The target is a DUF6881 domain-containing protein from Pseudomonadota.

Target sequence: MNYLKVRWNHANPNDPVLLMSELDADRYEVRKVEVFADKRLGFAGKDQSSEKTILGEKPVPSASDIAADSQFVVETLDAEEFEKIWLAAVSGSRWQS

Starting nanobody, numbered sequentially along the chain: EVQLLESGGGEVQPGGSLRLSCAASGFTLSDDDMSWYRQAPGKQREWVSVIFKGVTISYAESVKGRFTISRDNAKNTLYLQMSSLRAEDTAVYYCVRIEREGRFPFLVADKYWGQGTLVTVKP

In silico complex, binder last:
Amino acid sequence: MNYLKVRWNHANPNDPVLLMSELDADRYEVRKVEVFADKRLGFAGKDQSSEKTILGEKPVPSASDIAADSQFVVETLDAEEFEKIWLAAVSGSRWQS
Amino acid sequence: EVQLLESGGGEVQPGGSLRLSCAASGFTLSDDDMSWYRQAPGKQREWVSVIFKGVTISYAESVKGRFTISRDNAKNTLYLQMSSLRAEDTAVYYCVRIEREGRFPFLVADKYWGQGTLVTVKP
């Protein structure tokens, strides 16, 4: 599994400002957590999802392709960090930092 | 058939102003996210500004306060008003339609590019 963290700089309340994804070998999303400007968490996985968060149906571009667009900042994320954020999201917690 | 036709580029002195236009056809401009990108000679394409379909606007830091994105829905036209132009603003400017699915507008979205219009700010 690969893990991706993307900060998306914008002011649109309908889109996430931080996207954290667990990707398979073909770069399809297996689980994801979205953070909105009001610090609400959305999540999506195989067996459970929050309202209006869905797994993408296309491969996610490489980190270098994403970072080439200055709207985005690619940050590091590992499996331990992702699992912690996933458990917080499915438990109904809000984003804390 | 989607088409984007940019106009309004030209030569200008530092500190000057230009307004770029992008006439859209084949889709309703207000139904999508619309963006401006630019490419200076020898550099990668650079995001400049986006207007989301919900009318929220974002700018790159390098242009914030100097450039204004807008649209005229009656004319199906996107605009970029540029002021306080600097030499580093010299580039080909592209109008871009972003047709996204789901919640990944720029990561997985299809982008449709115009032909570009050249802006030259004299040294």
């Amino acid at each position: 599994m690969n893990y991706l963290k993307v900060r998306w700089n914008h002011a649109n309340p309908n889109d996430p400002v931080l996207l954290m994804s667990e990707l398979d070998a073909d770069r399809y999303e297996v689980r994801k957590v979205e953070v909105f400007a009001d610090k609400r968490l959305g999540f999506a996985g195989k067996d459970q999802s929050s309202e209006k968060t869905i797994l993408g149906e296309k491969p996610v571009p490489s980190a270098s392709d994403i970072a080439a667009d200055s709207q985005f900042v690619v940050e590091t994320l590992d499996a331990e960090e992702f699992e912690k954020i996933w458990l917080a999201a499915v438990s109904g917690s809000r984003w804390q930092s | 058939e989607v088409q984007l036709l940019e106009s309004g580029g030209g030569e200008v002195q530092p500190g000057g102003s230009l307004r770029l236009s992008c006439a859209a056809s084949g889709f309703t401009l207000s139904d999508d996210d619309m963006s401006w990108y630019r490419q200076a000679p020898g550099k990668q394409r650079e995001w400049v500004s986006v207007i989301f379909k919900g009318v929220t606007i974002s700018y790159a830091e390098s242009v914030k306060g100097r450039f204004t994105i807008s649209r005229d829905n009656a004319k199906n036209t996107l605009y970029l008003q540029m002021s306080s132009l600097r030499a580093e603003d010299t580039a080909v400017y592209y109008c871009v339609r972003i047709e996204r699915e789901g919640r990944f507008p720029f990561l997985v979205a299809d982008k449709y590019w115009g032909q570009g219009t050249l802006v030259t700010v004299k040294p």

All structures and effects on binding described here are computed predictions, untested by experiment.

## Step 1: Lysine 111

What does K111A, in the binder's CDR3, do?

The modelled interface improves, and this variant becomes the template, the design on which further mutations are made. Neither side chain contacts the target steadily, so the effect appears indirect. The pose shifts: binder F104 reaches target K58 and V60, and binder P105 meets target F72, while binder F106 and L107 give up some packing.

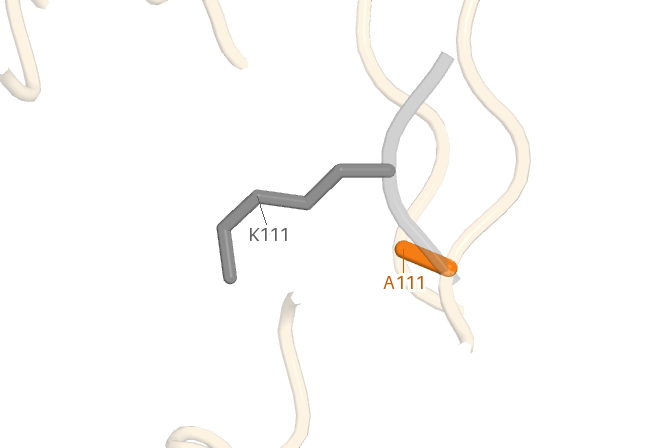
K111A, with the old side chain in gray and the new in orange; target residues, blue in close-ups, are too distant to appear. Only one of the repeated predictions is pictured each time, with dashes for its possible hydrogen bonds; the text goes by what most predictions agree on, which may be fewer bonds.

## Step 2: Positions 52, 56 and 104

How does F52L+T56I+F104K, spanning CDR2 and CDR3, fare?

The modelled interface deteriorates sharply, leaving no reliable pose. In the template, binder F52 rests against target W8, H10 and N12, binder T56 against target A11 and N12, and binder F104 against a patch including target K58 and V60. Removing two aromatic rings may be costly, but no single mutation can be blamed.

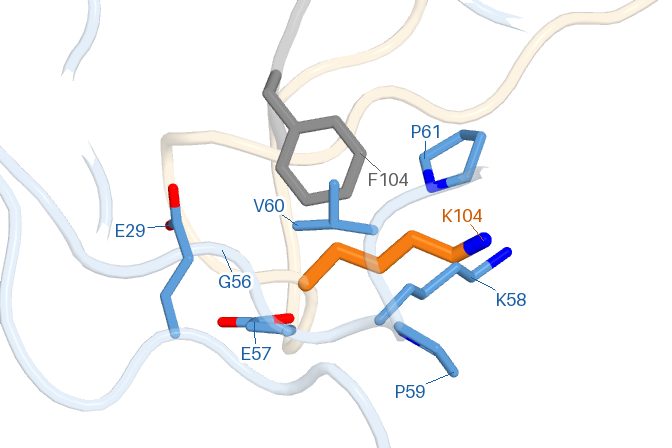
F104K superimposed on the template's pose, near target E29, K58 and V60.

## Step 3: Positions 56, 106 and 110

What follows from T56G+F106W+D110S?

A large deterioration leaves the modelled interface without a dependable pose. Glycine removes the side chain lying against target A11 and N12, and serine cannot keep the salt bridge to target K58. Tryptophan enlarges the ring in the hydrophobic patch formed by target V6, V60, P61, I66 and F72. These effects cannot be separated here.

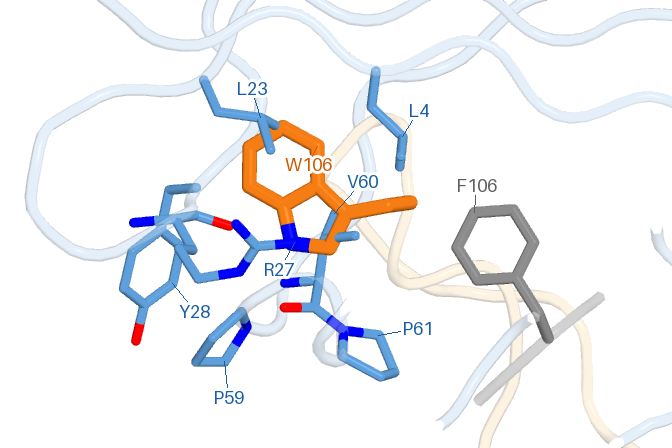
F106W overlaid on the template's pose, with target L4, V60 and P61.

## Step 4: Proline 105

What happens with P105W in CDR3?

The modelled interface deteriorates. Proline nestles against target W8, L19 and F72, whereas tryptophan touches only W8. This hydrophobic site seems to suit a compact ring, and proline's restricted backbone may also help shape the loop.

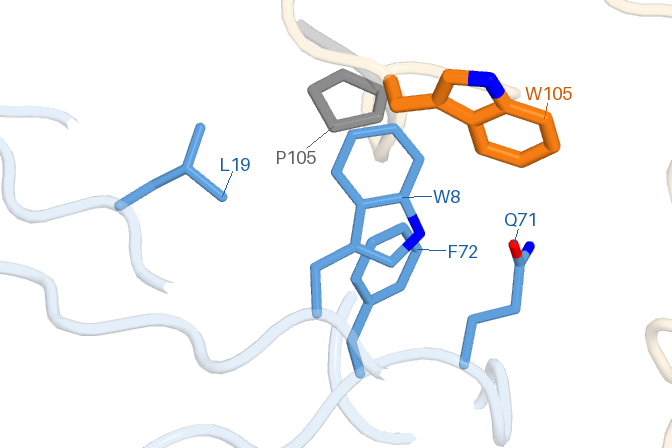
P105W beside target W8, L19, Q71 and F72.

## Step 5: Positions 56, 104 and 106

How does the template respond to T56Y+F104N+F106W?

Its modelled interface improves, and all three mutations are carried forward. Binder Y56 keeps target A11 and N12 and extends to P13. Binder N104 trades phenylalanine's packing for hydrogen bonds to target E29 and K32, charged partners suited to an amide. Binder W106 adds target L19 to its hydrophobic contacts, and binder E101 now engages target G56 and E57.

The credit belongs to the combination, though it shows that F106W, also present in step 3, can be accommodated.

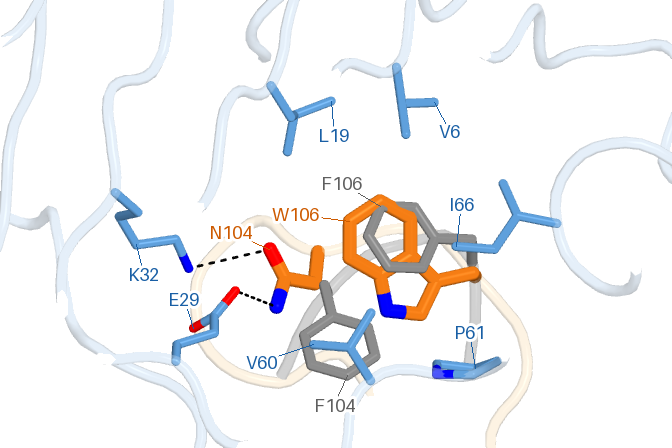
F106W and F104N among target V6, L19, E29, K32, V60, P61 and I66.

## Step 6: Positions 52, 56 and 104 again

Where does F52R+Y56T+N104Y lead?

The modelled interface deteriorates severely, and the binder cannot be placed with confidence. Arginine puts a charge where phenylalanine lies against target W8 and H10, threonine undoes the extension toward target P13, and tyrosine replaces the amide bonded to target E29 and K32. Any of these could contribute.

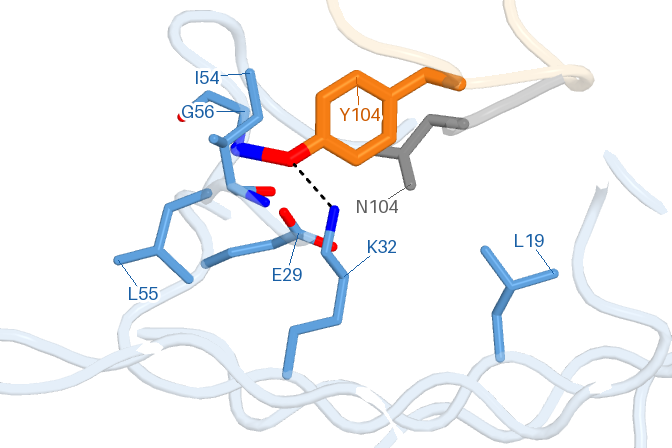
N104Y with target L19, E29, K32 and I54.

## Step 7: Positions 56, 100 and 105

What is the effect of Y56H+R100Y+P105F?

The modelled interface deteriorates greatly, with no trustworthy pose. In the template, binder R100 leans on target W8 and forms a salt bridge with target D15, which tyrosine cannot reproduce. The binder's snugly placed P105 and its Y56 are replaced at the same time, so the cause remains unresolved.

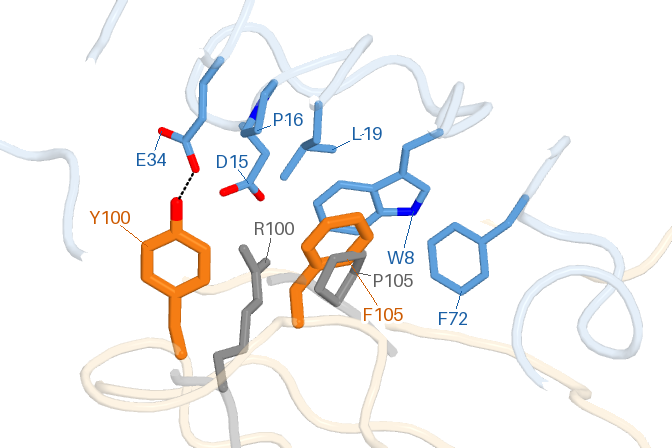
P105F and R100Y near target W8, D15, L19 and F72.

## Step 8: Aspartate 110

What does D110S do on its own?

The modelled interface is essentially unchanged, and the template keeps D110. A hydrogen bond to target K58 replaces the salt bridge, while binder R100 loses contact with target W8. A neutral polar group seems sufficient at this CDR3 position, making D110S an unlikely sole cause of the result in step 3.

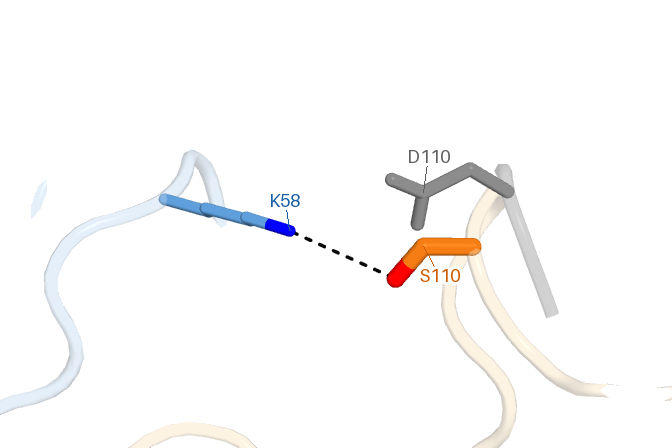
D110S next to target K58.

## Step 9: Arginine 103

How does R103W, in CDR3, compare with the template?

The modelled interface deteriorates. Arginine makes a salt bridge with target E34, hydrogen bonds to target T53 and the K52 backbone, and lies against target P16 and F36. Tryptophan exchanges all this for contact with target I54, and binder E101 loses its bond to the target's E57 backbone. The site appears to favor a long, charged hydrogen-bond donor.

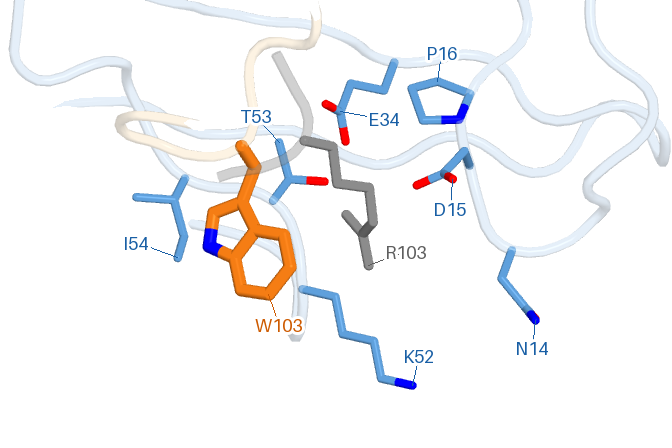
R103W with target P16, E34, K52, T53 and I54.

## Step 10: Phenylalanine 52

What comes of adding a hydroxyl in CDR2 through F52Y?

The modelled interface deteriorates markedly, despite new hydrogen bonds to target W8 and Q71. The ring no longer rests on target N12, and binder R103 loses its packing against target P16, E34 and F36. Accommodating the hydroxyl may disturb the fit elsewhere by more than the new bonds repay.

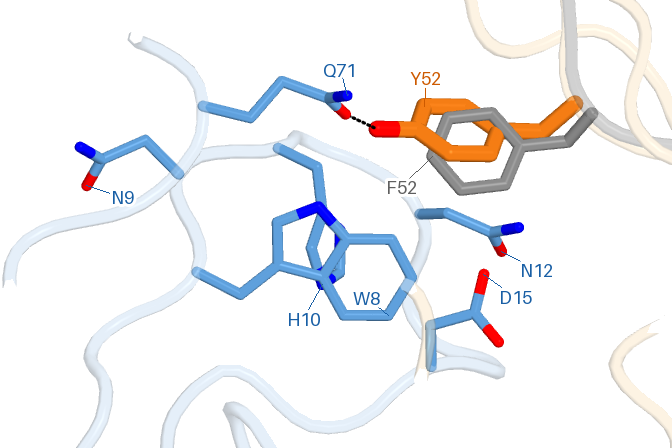
F52Y amid target W8, H10, N12 and Q71.

## Step 11: Glycine 102

What happens when G102I adds a branched side chain to CDR3?

The modelled interface improves, and I102 joins the template. Local contacts do not explain this: glycine only grazes target I54, and isoleucine has no steady partner. It may instead restrict the loop and adjust how the binder sits.

Framework residue W47 gains contact with target N9 and a backbone hydrogen bond to target S70, while binder S58 meets target H10. Binder F52 leaves target W8, and binder R100 switches its salt bridge from target D15 to D69.

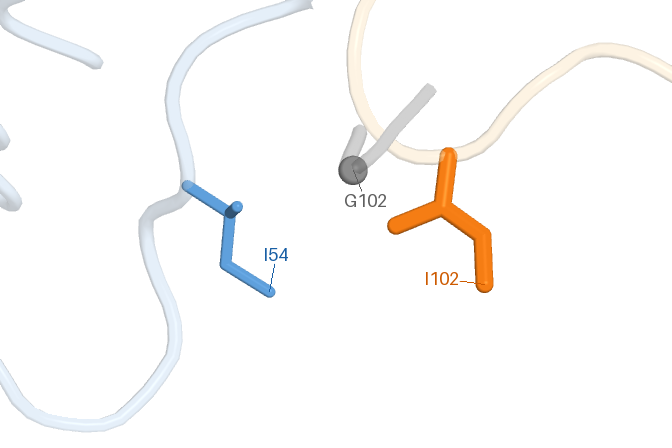
G102I and target I54.

## Step 12: Position 52 again

How does F52L fare alone?

There is a large deterioration in the modelled interface. Leucine still touches target H10 and N12, but binder R100 loses its packing against target W8 and its hydrogen bond to target Q71. Binder R103 also loses a bond to the target's L55 backbone. Together with step 10, this suggests that phenylalanine's particular shape supports the neighboring CDR3 contacts.

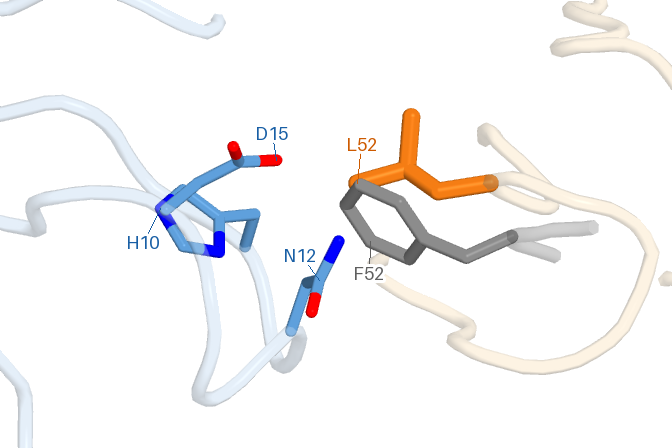
F52L beside target H10, N12 and D15.

## Step 13: Arginine 100

What results from R100L in CDR3?

The modelled interface deteriorates steeply. Arginine lies against target W8 and F72, pairs with D69 and hydrogen bonds to Q71, whereas leucine finds no lasting contact. The contacts that binder W47 and S58 gain in step 11 also vanish. Leucine probably lacks both the reach and the charged tip for this aromatic and acidic site.

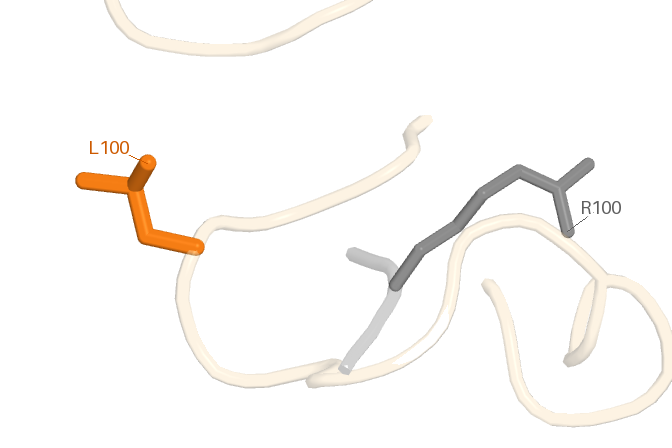
R100L, with the old binder overlaid on the new pose and no target residue near enough to draw.

## Step 14: Tyrosine 56

What does removing a CDR2 hydroxyl through Y56F do?

The modelled interface deteriorates. Both rings lie against target N12 and P13, so the contacts offer no explanation. The hydroxyl may suit this partly polar loop, although no hydrogen bond to the target is evident.

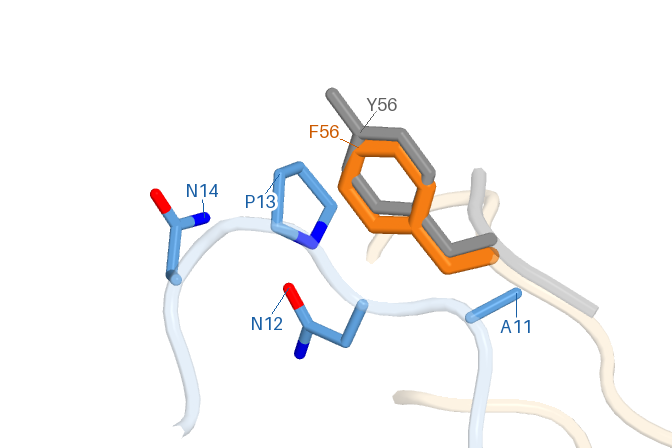
Y56F along target A11, N12, P13 and N14.

## Step 15: Two leucines and a tyrosine

How does F52L+Y56L+N104Y turn out?

The modelled interface deteriorates heavily, and no convincing pose emerges. The binder gives up the rings facing target H10, N12 and P13, along with the amide bonded to target E29. F52L is damaging alone and might suffice, while the other mutations' shares are unknown.

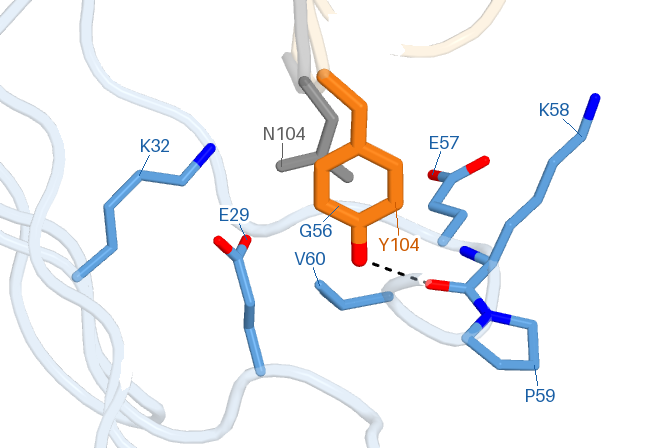
N104Y near target E29, K32, G56 and K58.

## Step 16: Position 105 again

What does P105I bring?

The modelled interface deteriorates substantially. Like tryptophan in step 4, isoleucine keeps target W8 but loses L19 and F72. Binder W47 and S58 also lose their newer contacts. Since both replacements are hydrophobic, proline's contribution probably lies in its ring shape and backbone constraint.

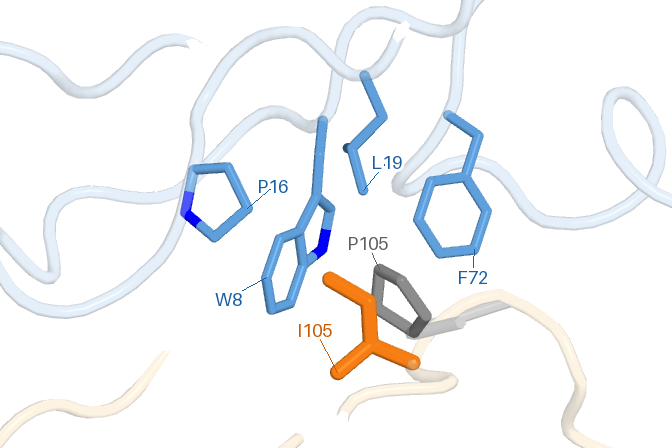
P105I with target W8, P16, L19 and F72.

## Step 17: Position 100 again

What is the outcome of R100Y by itself?

The modelled interface deteriorates sharply. Tyrosine merely brushes target D15, replacing none of arginine's contacts with target W8, D69, Q71 and F72, and binder D33 comes close to the like-charged target D15. As with leucine, losing arginine's reach and charge seems to unsettle the wider interface.

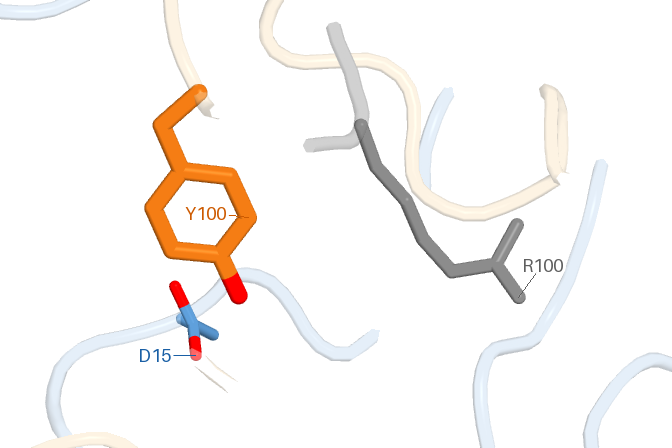
R100Y near target D15, with the old binder superimposed on the new pose.

## What the predictions favor

The best design carries T56Y+G102I+F104N+F106W+K111A. Its modelled interface is greatly improved over the start and is predicted with confidence.

Final sequence: EVQLLESGGGEVQPGGSLRLSCAASGFTLSDDDMSWYRQAPGKQREWVSVIFKGVYISYAESVKGRFTISRDNAKNTLYLQMSSLRAEDTAVYYCVRIEREIRNPWLVADAYWGQGTLVTVKP

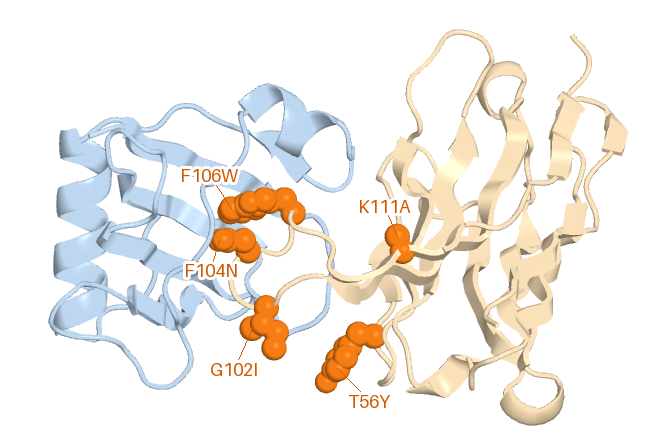
The final complex, with the target in pale blue, the binder in pale orange and the mutated side chains as orange spheres.

The predictions favor a CDR3 that covers the target's hydrophobic surface, with proline at 105 against target W8, L19 and F72, and a large aromatic at 106 against target V6, V60, P61 and I66. Polar contacts surround this core: binder R100 pairs with target D69, binder R103 with target E57, and binder E101 with target K58. Binder N104 bonds to target E29, though its benefit, like that of W106, is seen only in combination.

In CDR2, they favor phenylalanine at 52 and tyrosine at 56 along the target's H10 to P13 loop, while framework Y37 and W47 hold target D69 to Q71. Binder I102 and A111 appear to help without steady contact, and position 110 tolerates serine where tested.

They disfavor replacing either interface arginine in CDR3 with a hydrophobic or aromatic residue, exchanging binder P105 for a bulkier side chain, or making even conservative changes to binder F52 and Y56.